The starting design is a 119-residue nanobody that sits against the strands and neighbouring loops of a BrnT family toxin.

Target: MIVFDPDKDAANIAKHGVSLSRAGDMQMDEALIEVDDRFDYGEPRWIAYGELDERLHVLAFTLRGGSVRAISLRKANDREQRYVEDQRRVGSADRALSRRR

Starting nanobody: DVQLVESGGGLVQAGGSLRLSCAASGFTFGNYLMYWGRQAPGKGREWVSGITPGRGKIAYASSVKGRFTISRDNAKNTLYLQMNNLKPEDTALYYCARVDLRLFRLDYWGQGTQVTVSS

The predicted pose of the binder on its target:
């Protein structure tokens, strides 16, 4: 069960047109997980790039109190889509090499 | 059954080093975000370091950055924490945890291994 701050949800809807509650519907099995270390947030932040309604989205989240807490959620832009496709291509090549032992 | 078992704790003098291990069983270790936390006596739990699945992106709490190194060996289902230049404030019960991102929760953690750093 994903949790979020109601004030953050209202802000996310106003800015991006997407409720943070939709993070629970993201396809996490194929998601690319990255670290968000651009700032010292006082807590760790991660980024999930995953499909939601057949469209790549970007979820910022943290881990608190035994739960994943959603911070922001939006559609991925073109640059992010290319980045994720590039990372998946590299990951597939690495897995192929690992299967060769 | 999912299990996480920490080891490698002990008593060490300030400036010393320890290497913690977290042996995982009952799941496909490499598919999960894993992390180390710690709890000092009389204090709340503090996040230490985490490592993502796949290529393994790494984050550290600022208090340990440059001194601690997280790593994983997916073939041995083991998570590691190399702790160098230990300080008395690093004294704590250290535990590893698994994040299930499909269920959006931390669903398993070990009982921990004690690290005590004497001055």
């Amino acid at each position: 069960m994903i949790v979020f701050d109601p004030d953050k949800d209202a802000a996310n809807i106003a800015k991006h047109g997407v409720s943070l509650s939709r993070a629970g519907d993201m396809q996490m099995d194929e998601a690319l997980i990255e670290v968000d270390d651009r700032f010292d947030y006082g807590e760790p932040r991660w980024i999930a790039y995953g499909e939601l309604d057949e469209r790549l989205h970007v979820l910022a989240f943290t881990l608190r109190g035994g739960s994943v807490r959603a911070i922001s959620l939006r559609k991925a832009n073109d640059r992010e889509q290319r980045y994720v496709e590039d990372q998946r291509r590299v990951g597939s090549a690495d897995r192929a090499l690992s299967r060769r032992r | 059954d999912v299990q996480l078992v920490e080891s490698g704790g002990g008593l060490v003098q300030a400036g010393g080093s320890l290497r913690l291990s977290c042996a995982a069983s009952g799941f496909t270790f490499g598919n999960y975000l894993m992390y180390w936390g710690r709890q000092a006596p009389g204090k709340g739990r503090e996040w230490v370091s985490g490592i993502t699945p796949g290529r393994g992106k790494i984050a550290y709490a600022s208090s340990v950055k440059g001194r601690f190194t997280i790593s994983r060996d997916n073939a041995k289902n083991t998570l590691y924490l190399q702790m160098n230049n230990l300080k008395p404030e690093d004294t704590a019960l250290y535990y590893c945890a698994r994040v299930d991102l499909r269920l959006f929760r931390l669903d398993y953690w070990g009982q921990g291994t004690q690290v005590t750093v004497s001055s």

Numbering runs sequentially along each chain, with no antibody scheme. The binder's CDR3 lays Leu101 and Phe104 on a largely hydrophobic surface around target Met28, while its Arg102 forms a salt bridge with target Asp29. Binder Tyr35, Val99 and Leu106 gather around target Leu63, and binder Leu33, Trp47 and Thr52 meet target Trp46. All structures and binding changes here are computed predictions, not measurements. Each step makes a substitution in the template, meaning the best design so far.

The first step is p.Thr52Trp in CDR2, where the threonine rests on target Ile33 and Trp46. This variant's predicted binding is far weaker than the template's. No reliable pose emerges, so there are no new contacts to inspect, but an indole is plausibly too bulky to fit against these strands.

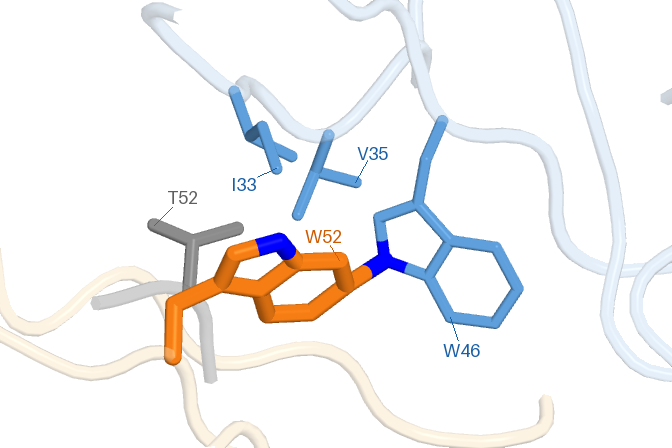
The p.Thr52Trp substitution, with the old side chain gray, the new one orange, and target Ile33, Val35 and Trp46 blue. In every panel, a dashed line is a polar contact in that particular model; the description keeps to bonds found in a majority of the models.

Next is p.Phe104Asp in CDR3. The phenylalanine touches target Ile2, Ala23, Gly24, Met28 and Val68, and shares a backbone hydrogen bond with Val68. The variant loses predicted affinity. The aspartate only grazes target Met1 and Val3, the pose shifts, and binder Arg102 loses its salt bridge. A carboxylate probably gets little in return for shedding water on so nonpolar a surface.

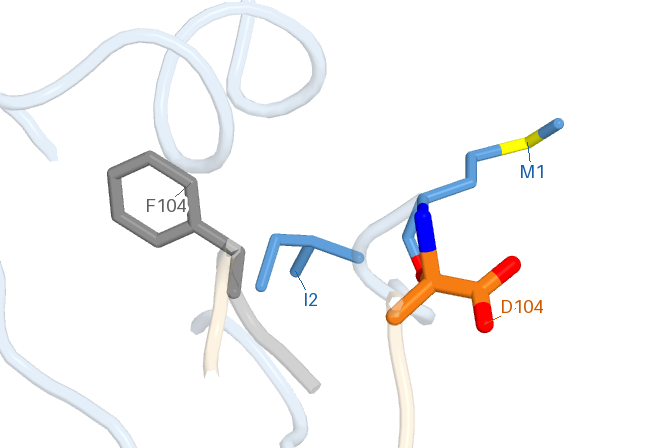
The p.Phe104Asp substitution near target Met1 and Ile2, with the old binder overlaid on the new pose.

With p.Phe104Val, the same ring on that hydrophobic patch gives way to a small, branched side chain. Given this substitution, the binder is expected to bind far worse. It cannot be placed on the target with confidence, which leaves the cause open, though hydrophobicity alone is apparently not enough here.

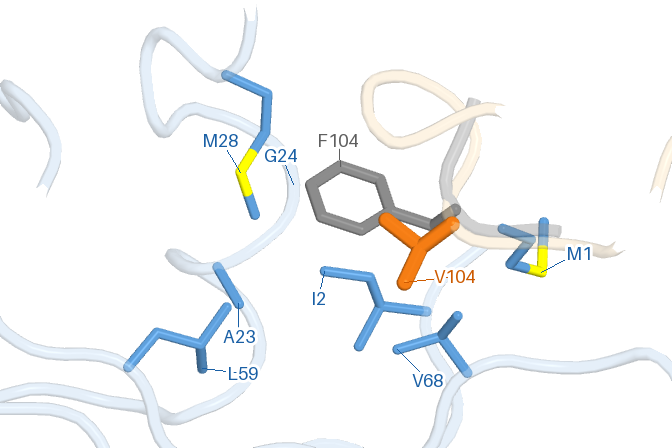
The p.Phe104Val substitution with target Met1, Ile2, Ala23, Gly24, Met28, Leu59 and Val68.

Also in CDR3, p.Val99Ile lengthens a side chain that leans on target Leu63. Modelled binding is on par with that of the template, which keeps valine. Isoleucine meets the same leucine, so the extra carbon seems to fit without finding a new partner.

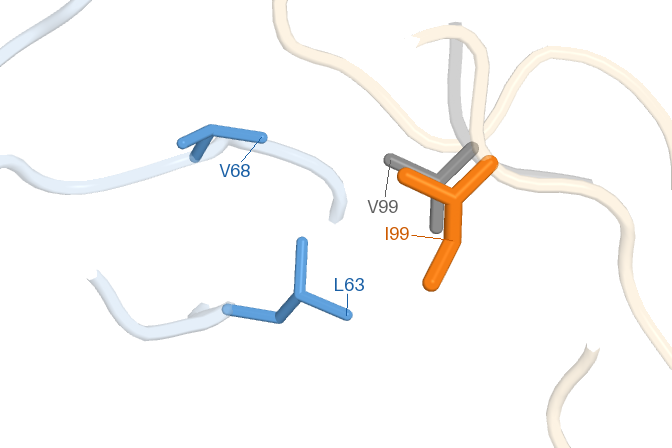
The p.Val99Ile substitution beside target Leu63 and Val68.

Back in CDR2, p.Thr52Val swaps a hydroxyl for a methyl on the residue touching target Ile33 and Trp46. The variant roughly keeps its predicted affinity and is not carried forward. Valine contacts only Ile33, while binder Arg55 gains a hydrogen bond to target Gln87. The threonine hydroxyl appears dispensable.

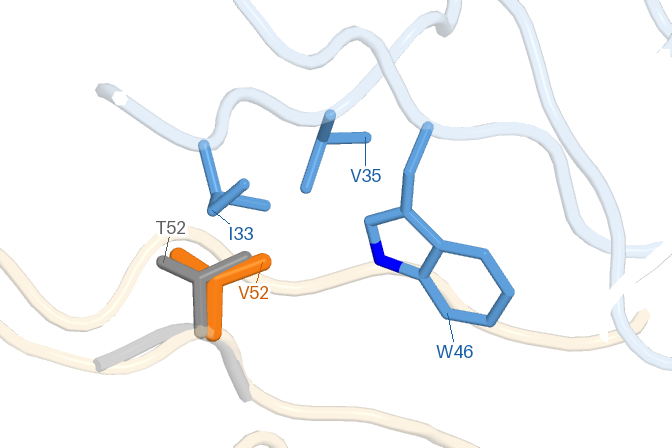
The p.Thr52Val substitution among target Ile33, Val35 and Trp46.

The p.Thr52Ser step keeps the hydroxyl and removes the methyl from that same threonine against target Ile33 and Trp46. With it, the binder is predicted to bind better, and this becomes the template. Serine touches only Ile33, and the backbone hydrogen bond from binder Phe104 to target Val68 disappears, so the contacts do not explain the gain. Taken with valine and tryptophan, the result suggests a tight spot that suits a small residue.

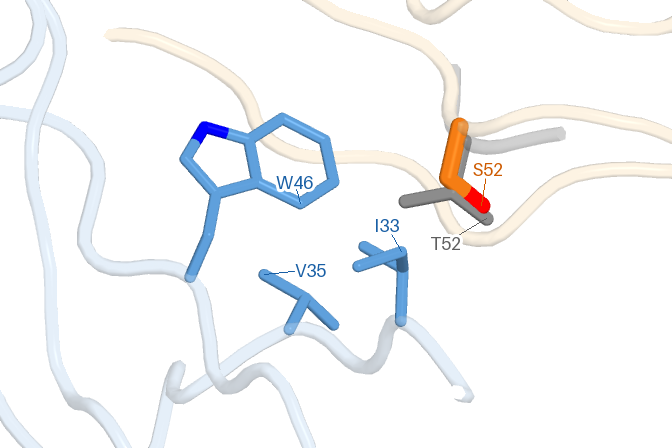
The p.Thr52Ser substitution among target Ile33, Val35 and Trp46.

Further along CDR2, p.Ile58Leu alters a residue that just brushes target Val35. Computed binding is stronger than the template's, so Leu58 is carried forward with Ser52. Leucine makes equally marginal contact. Moving the branch point away from the backbone may help the local conformation, but the contacts offer no explanation.

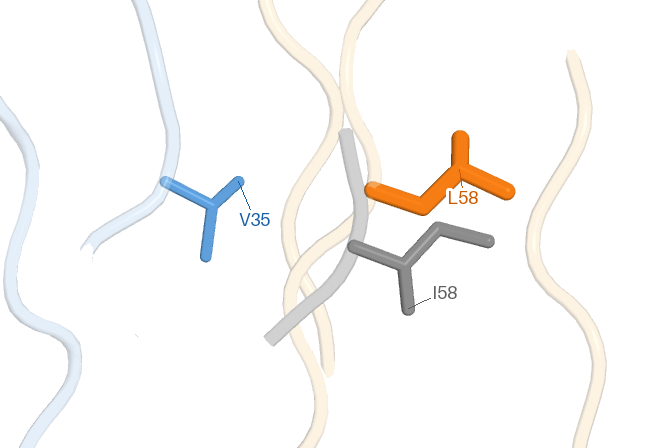
The p.Ile58Leu substitution near target Val35.

In CDR3, p.Leu106His replaces a leucine lying against target Leu63 and Gly66. The variant suffers a large loss of predicted affinity. Histidine still touches both and adds a hydrogen bond to the Gly66 backbone. Perhaps that bond cannot repay the cost of partly burying a polar ring where an aliphatic group sat.

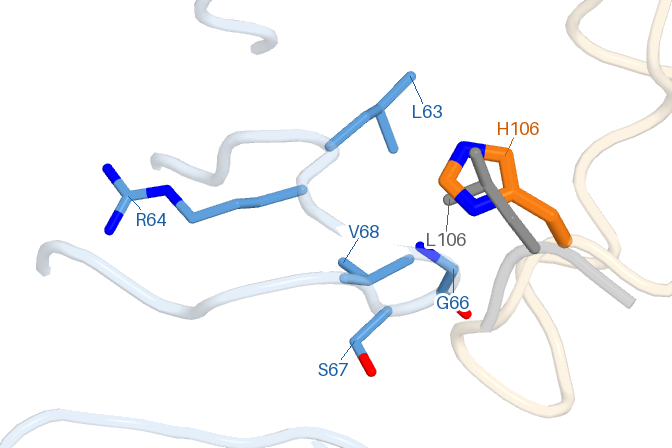
The p.Leu106His substitution with target Leu63, Arg64, Gly66, Ser67 and Val68.

Then p.Phe104Trp enlarges the ring that now contacts target Ile2, Ala23, Gly24, Met28, Leu59 and Val68. With tryptophan, the binder is expected to bind about as well, and the template stands. The new residue keeps those partners, reaches target Met1 and restores the backbone bond to Val68, while binder Lys57 meets target Val35. The patch seems to have room for a larger aromatic without rewarding it.

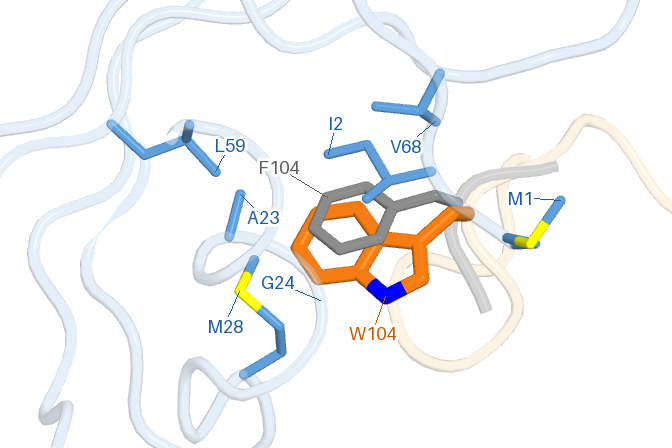
The p.Phe104Trp substitution with target Met1, Ile2, Ala23, Gly24, Met28, Leu59 and Val68.

Over in CDR1, p.Tyr35Lys replaces a tyrosine resting on target Leu63. Predicted binding is weaker than the template's. Lysine hydrogen-bonds to the backbone of target Gly65 but leaves Leu63, probably a poor exchange of nonpolar packing for a polar contact.

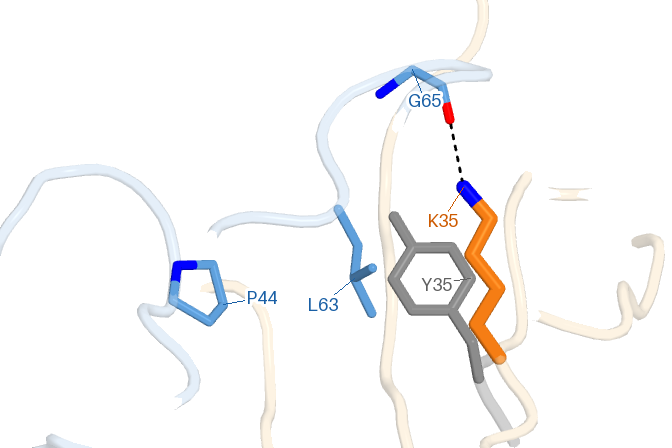
The p.Tyr35Lys substitution near target Pro44, Leu63 and Gly65.

With p.Tyr35Arg, arginine takes the place of the same ring on target Leu63. This variant loses affinity in the prediction. Arginine does keep the leucine contact; elsewhere, binder Pro53 meets target Ile33 and binder Phe104 parts from target Leu59. Touching Leu63 may not suffice if the side chain also brings a charge.

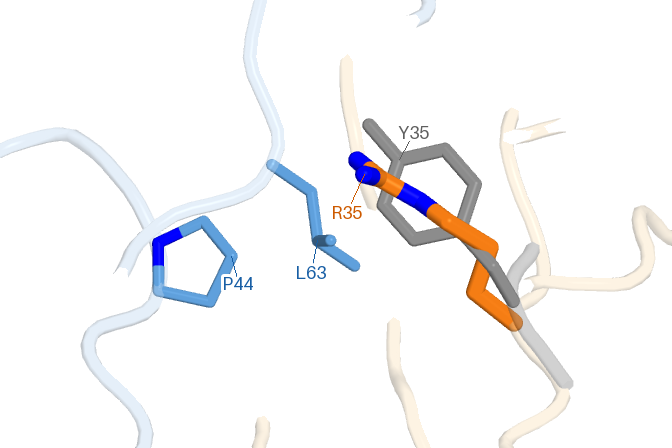
The p.Tyr35Arg substitution near target Pro44 and Leu63.

The p.Tyr35Gln step puts a neutral amide where the tyrosine meets target Leu63. Given glutamine, the binder is predicted to bind worse. It hardly reaches the leucine. Together with lysine and arginine, this points to a need for substantial nonpolar surface at this position.

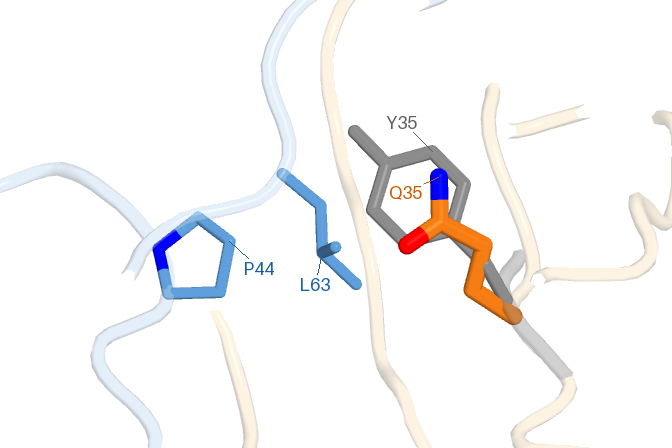
The p.Tyr35Gln substitution near target Pro44 and Leu63.

Elsewhere in CDR1, p.Phe29Val changes a residue with no consistent target contact. Modelled binding is stronger than the template's, and Val29 joins Ser52 and Leu58. Valine has no steady contact either, but binder Arg55 now lies against target Leu32, hydrogen-bonds to the Ile33 backbone and forms a salt bridge with Glu34. The effect is presumably indirect, with altered packing inside the nanobody letting CDR2 settle differently.

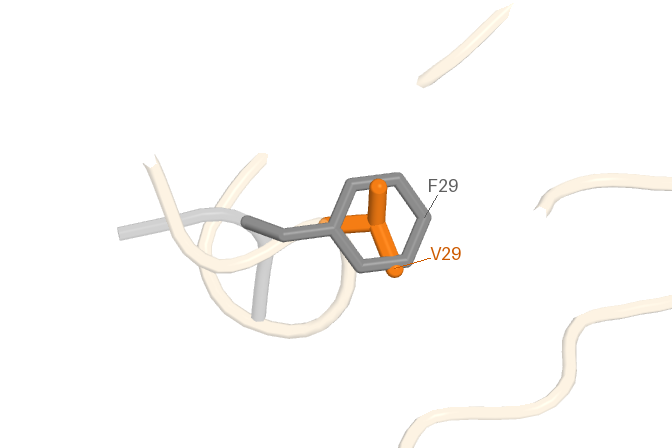
The p.Phe29Val substitution, with no target residue close enough to draw.

Next, p.Phe104Ala removes the ring from target Ile2, Ala23, Gly24, Met28, Leu59 and Val68. The variant keeps about the same predicted affinity, and the template retains phenylalanine. Alanine touches target Met1, Ile2 and Val68 and makes the backbone bond to Val68. Loss of the ring alone therefore seems unlikely to explain the valine and aspartate results. Branching near the backbone and charge are plausible culprits, although those substitutions were made in an earlier template.

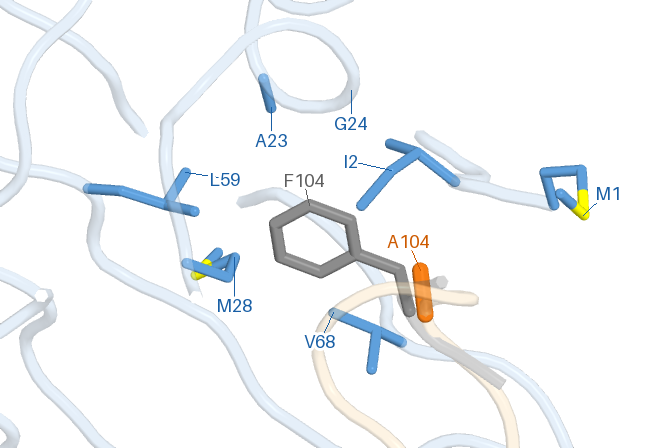
The p.Phe104Ala substitution with target Met1, Ile2, Ala23, Gly24, Met28, Leu59 and Val68.

The p.Tyr35Leu step replaces a tyrosine that by now contacts target Pro44, Trp46 and Leu63 and hydrogen-bonds to Trp46. With leucine, the binder is expected to bind much as before, so tyrosine stays. Leucine touches only Leu63, and binder Ser52 loses its current contact with target Trp46. Nonpolar cover for Leu63 seems to matter more than the ring or its hydroxyl.

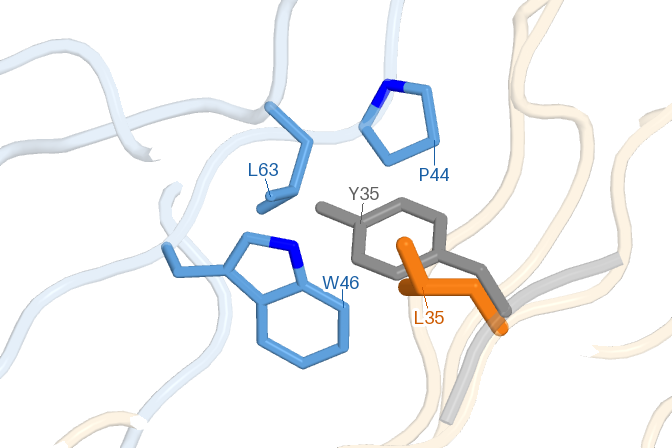
The p.Tyr35Leu substitution near target Pro44, Trp46 and Leu63.

In CDR3, p.Leu101Ile moves a methyl branch on the residue nestled against target Met28, Ile33 and Phe61. Computed binding is far weaker than the template's. Isoleucine keeps those partners and adds target Val68, but the pose shifts. Binder Ser52 gains contacts with target Glu34 and Val35, binder Trp47 trades target Leu63 for Pro44, and binder Tyr35 loses Pro44 and its hydrogen bond to target Trp46. The new shape may fit only by displacing the rest of the interface.

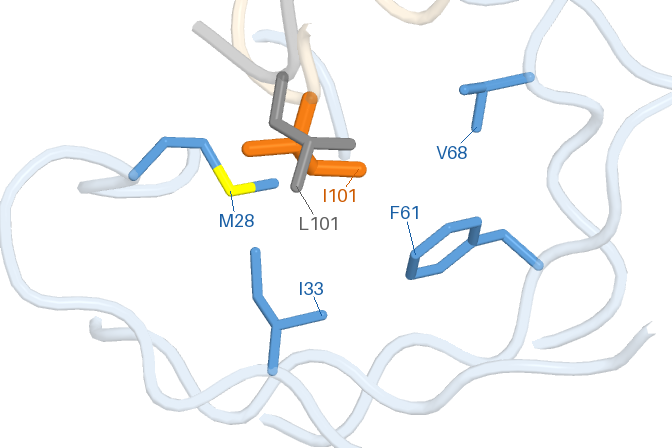
The p.Leu101Ile substitution among target Met28, Ile33, Phe61 and Val68.

With p.Leu106Thr, a short polar residue replaces a leucine that in this template touches only target Gly66. The variant loses predicted affinity. Threonine stays on Gly66 and hydrogen-bonds to its backbone through both main chain and side chain, but binder Tyr35 and Trp47 lose the same contacts as in the previous step. As with histidine, added hydrogen bonding seems a poor replacement for leucine's nonpolar shape.

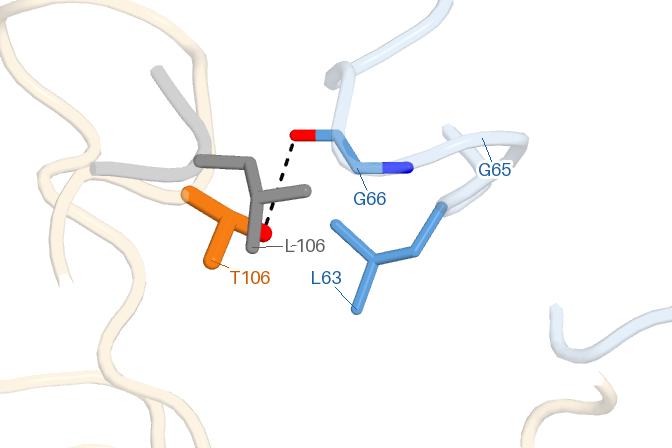
The p.Leu106Thr substitution beside target Leu63, Gly65 and Gly66.

In CDR2, p.Ala59Trp enlarges an alanine tucked against target Val35, Pro44 and Trp46. Given tryptophan, the binder is predicted to bind worse. The indole keeps those partners and adds target Glu43, and binder Arg55 and Lys57 pick up contacts too. However, binder Ser62 exchanges its backbone bond with target Gly42 for a hydrogen bond to Asp40, suggesting that the bulk disturbs a close fit against this target loop.

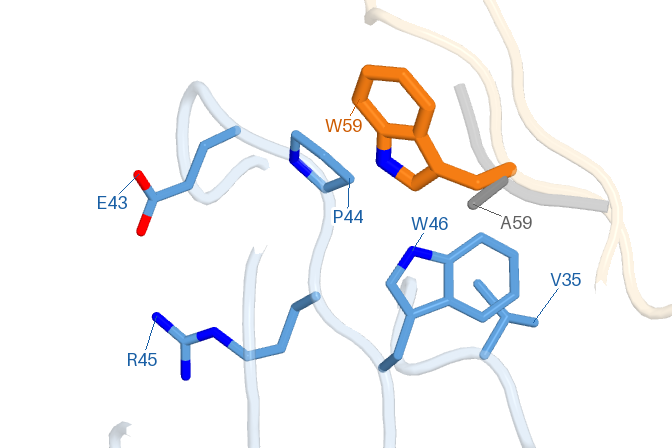
The p.Ala59Trp substitution with target Val35, Glu43, Pro44, Arg45 and Trp46.

The best design overall is p.Phe29Val + p.Thr52Ser + p.Ile58Leu. It has a confidently modelled interface and is predicted to bind far better than the start.

Its sequence: DVQLVESGGGLVQAGGSLRLSCAASGFTVGNYLMYWGRQAPGKGREWVSGISPGRGKLAYASSVKGRFTISRDNAKNTLYLQMNNLKPEDTALYYCARVDLRLFRLDYWGQGTQVTVSS

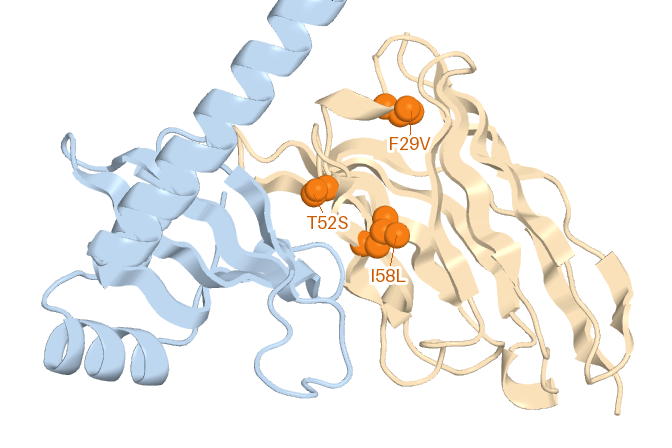
The final complex, with the target pale blue, the binder pale orange, and the side chains changed by p.Phe29Val + p.Thr52Ser + p.Ile58Leu as orange spheres.

For this target, the predictions favor well-shaped nonpolar contacts. The binder does best with leucine at 101 against target Met28, Ile33 and Phe61, and leucine at 106 by target Gly66. Target Leu63 is suited by tyrosine or leucine at binder position 35 and valine or isoleucine at 99. Position 104 accepts phenylalanine, tryptophan or alanine in the templates tried.

In the binder's CDR2, the predictions favor small residues facing the target strands, serine at 52 and alanine at 59, with Leu58 and CDR1's Val29 apparently helping indirectly. The best model also pairs binder Arg55 and Arg102 with target Glu34 and Asp29, respectively, though neither arginine is tested by substitution. The choices to avoid are tryptophan at 52 or 59, charged or strongly polar replacements at 35, polar ones at 106, isoleucine at 101, and aspartate or valine at 104. Several of these add contacts or hydrogen bonds and still lower predicted affinity, so judge each side chain by how the whole interface sits around it.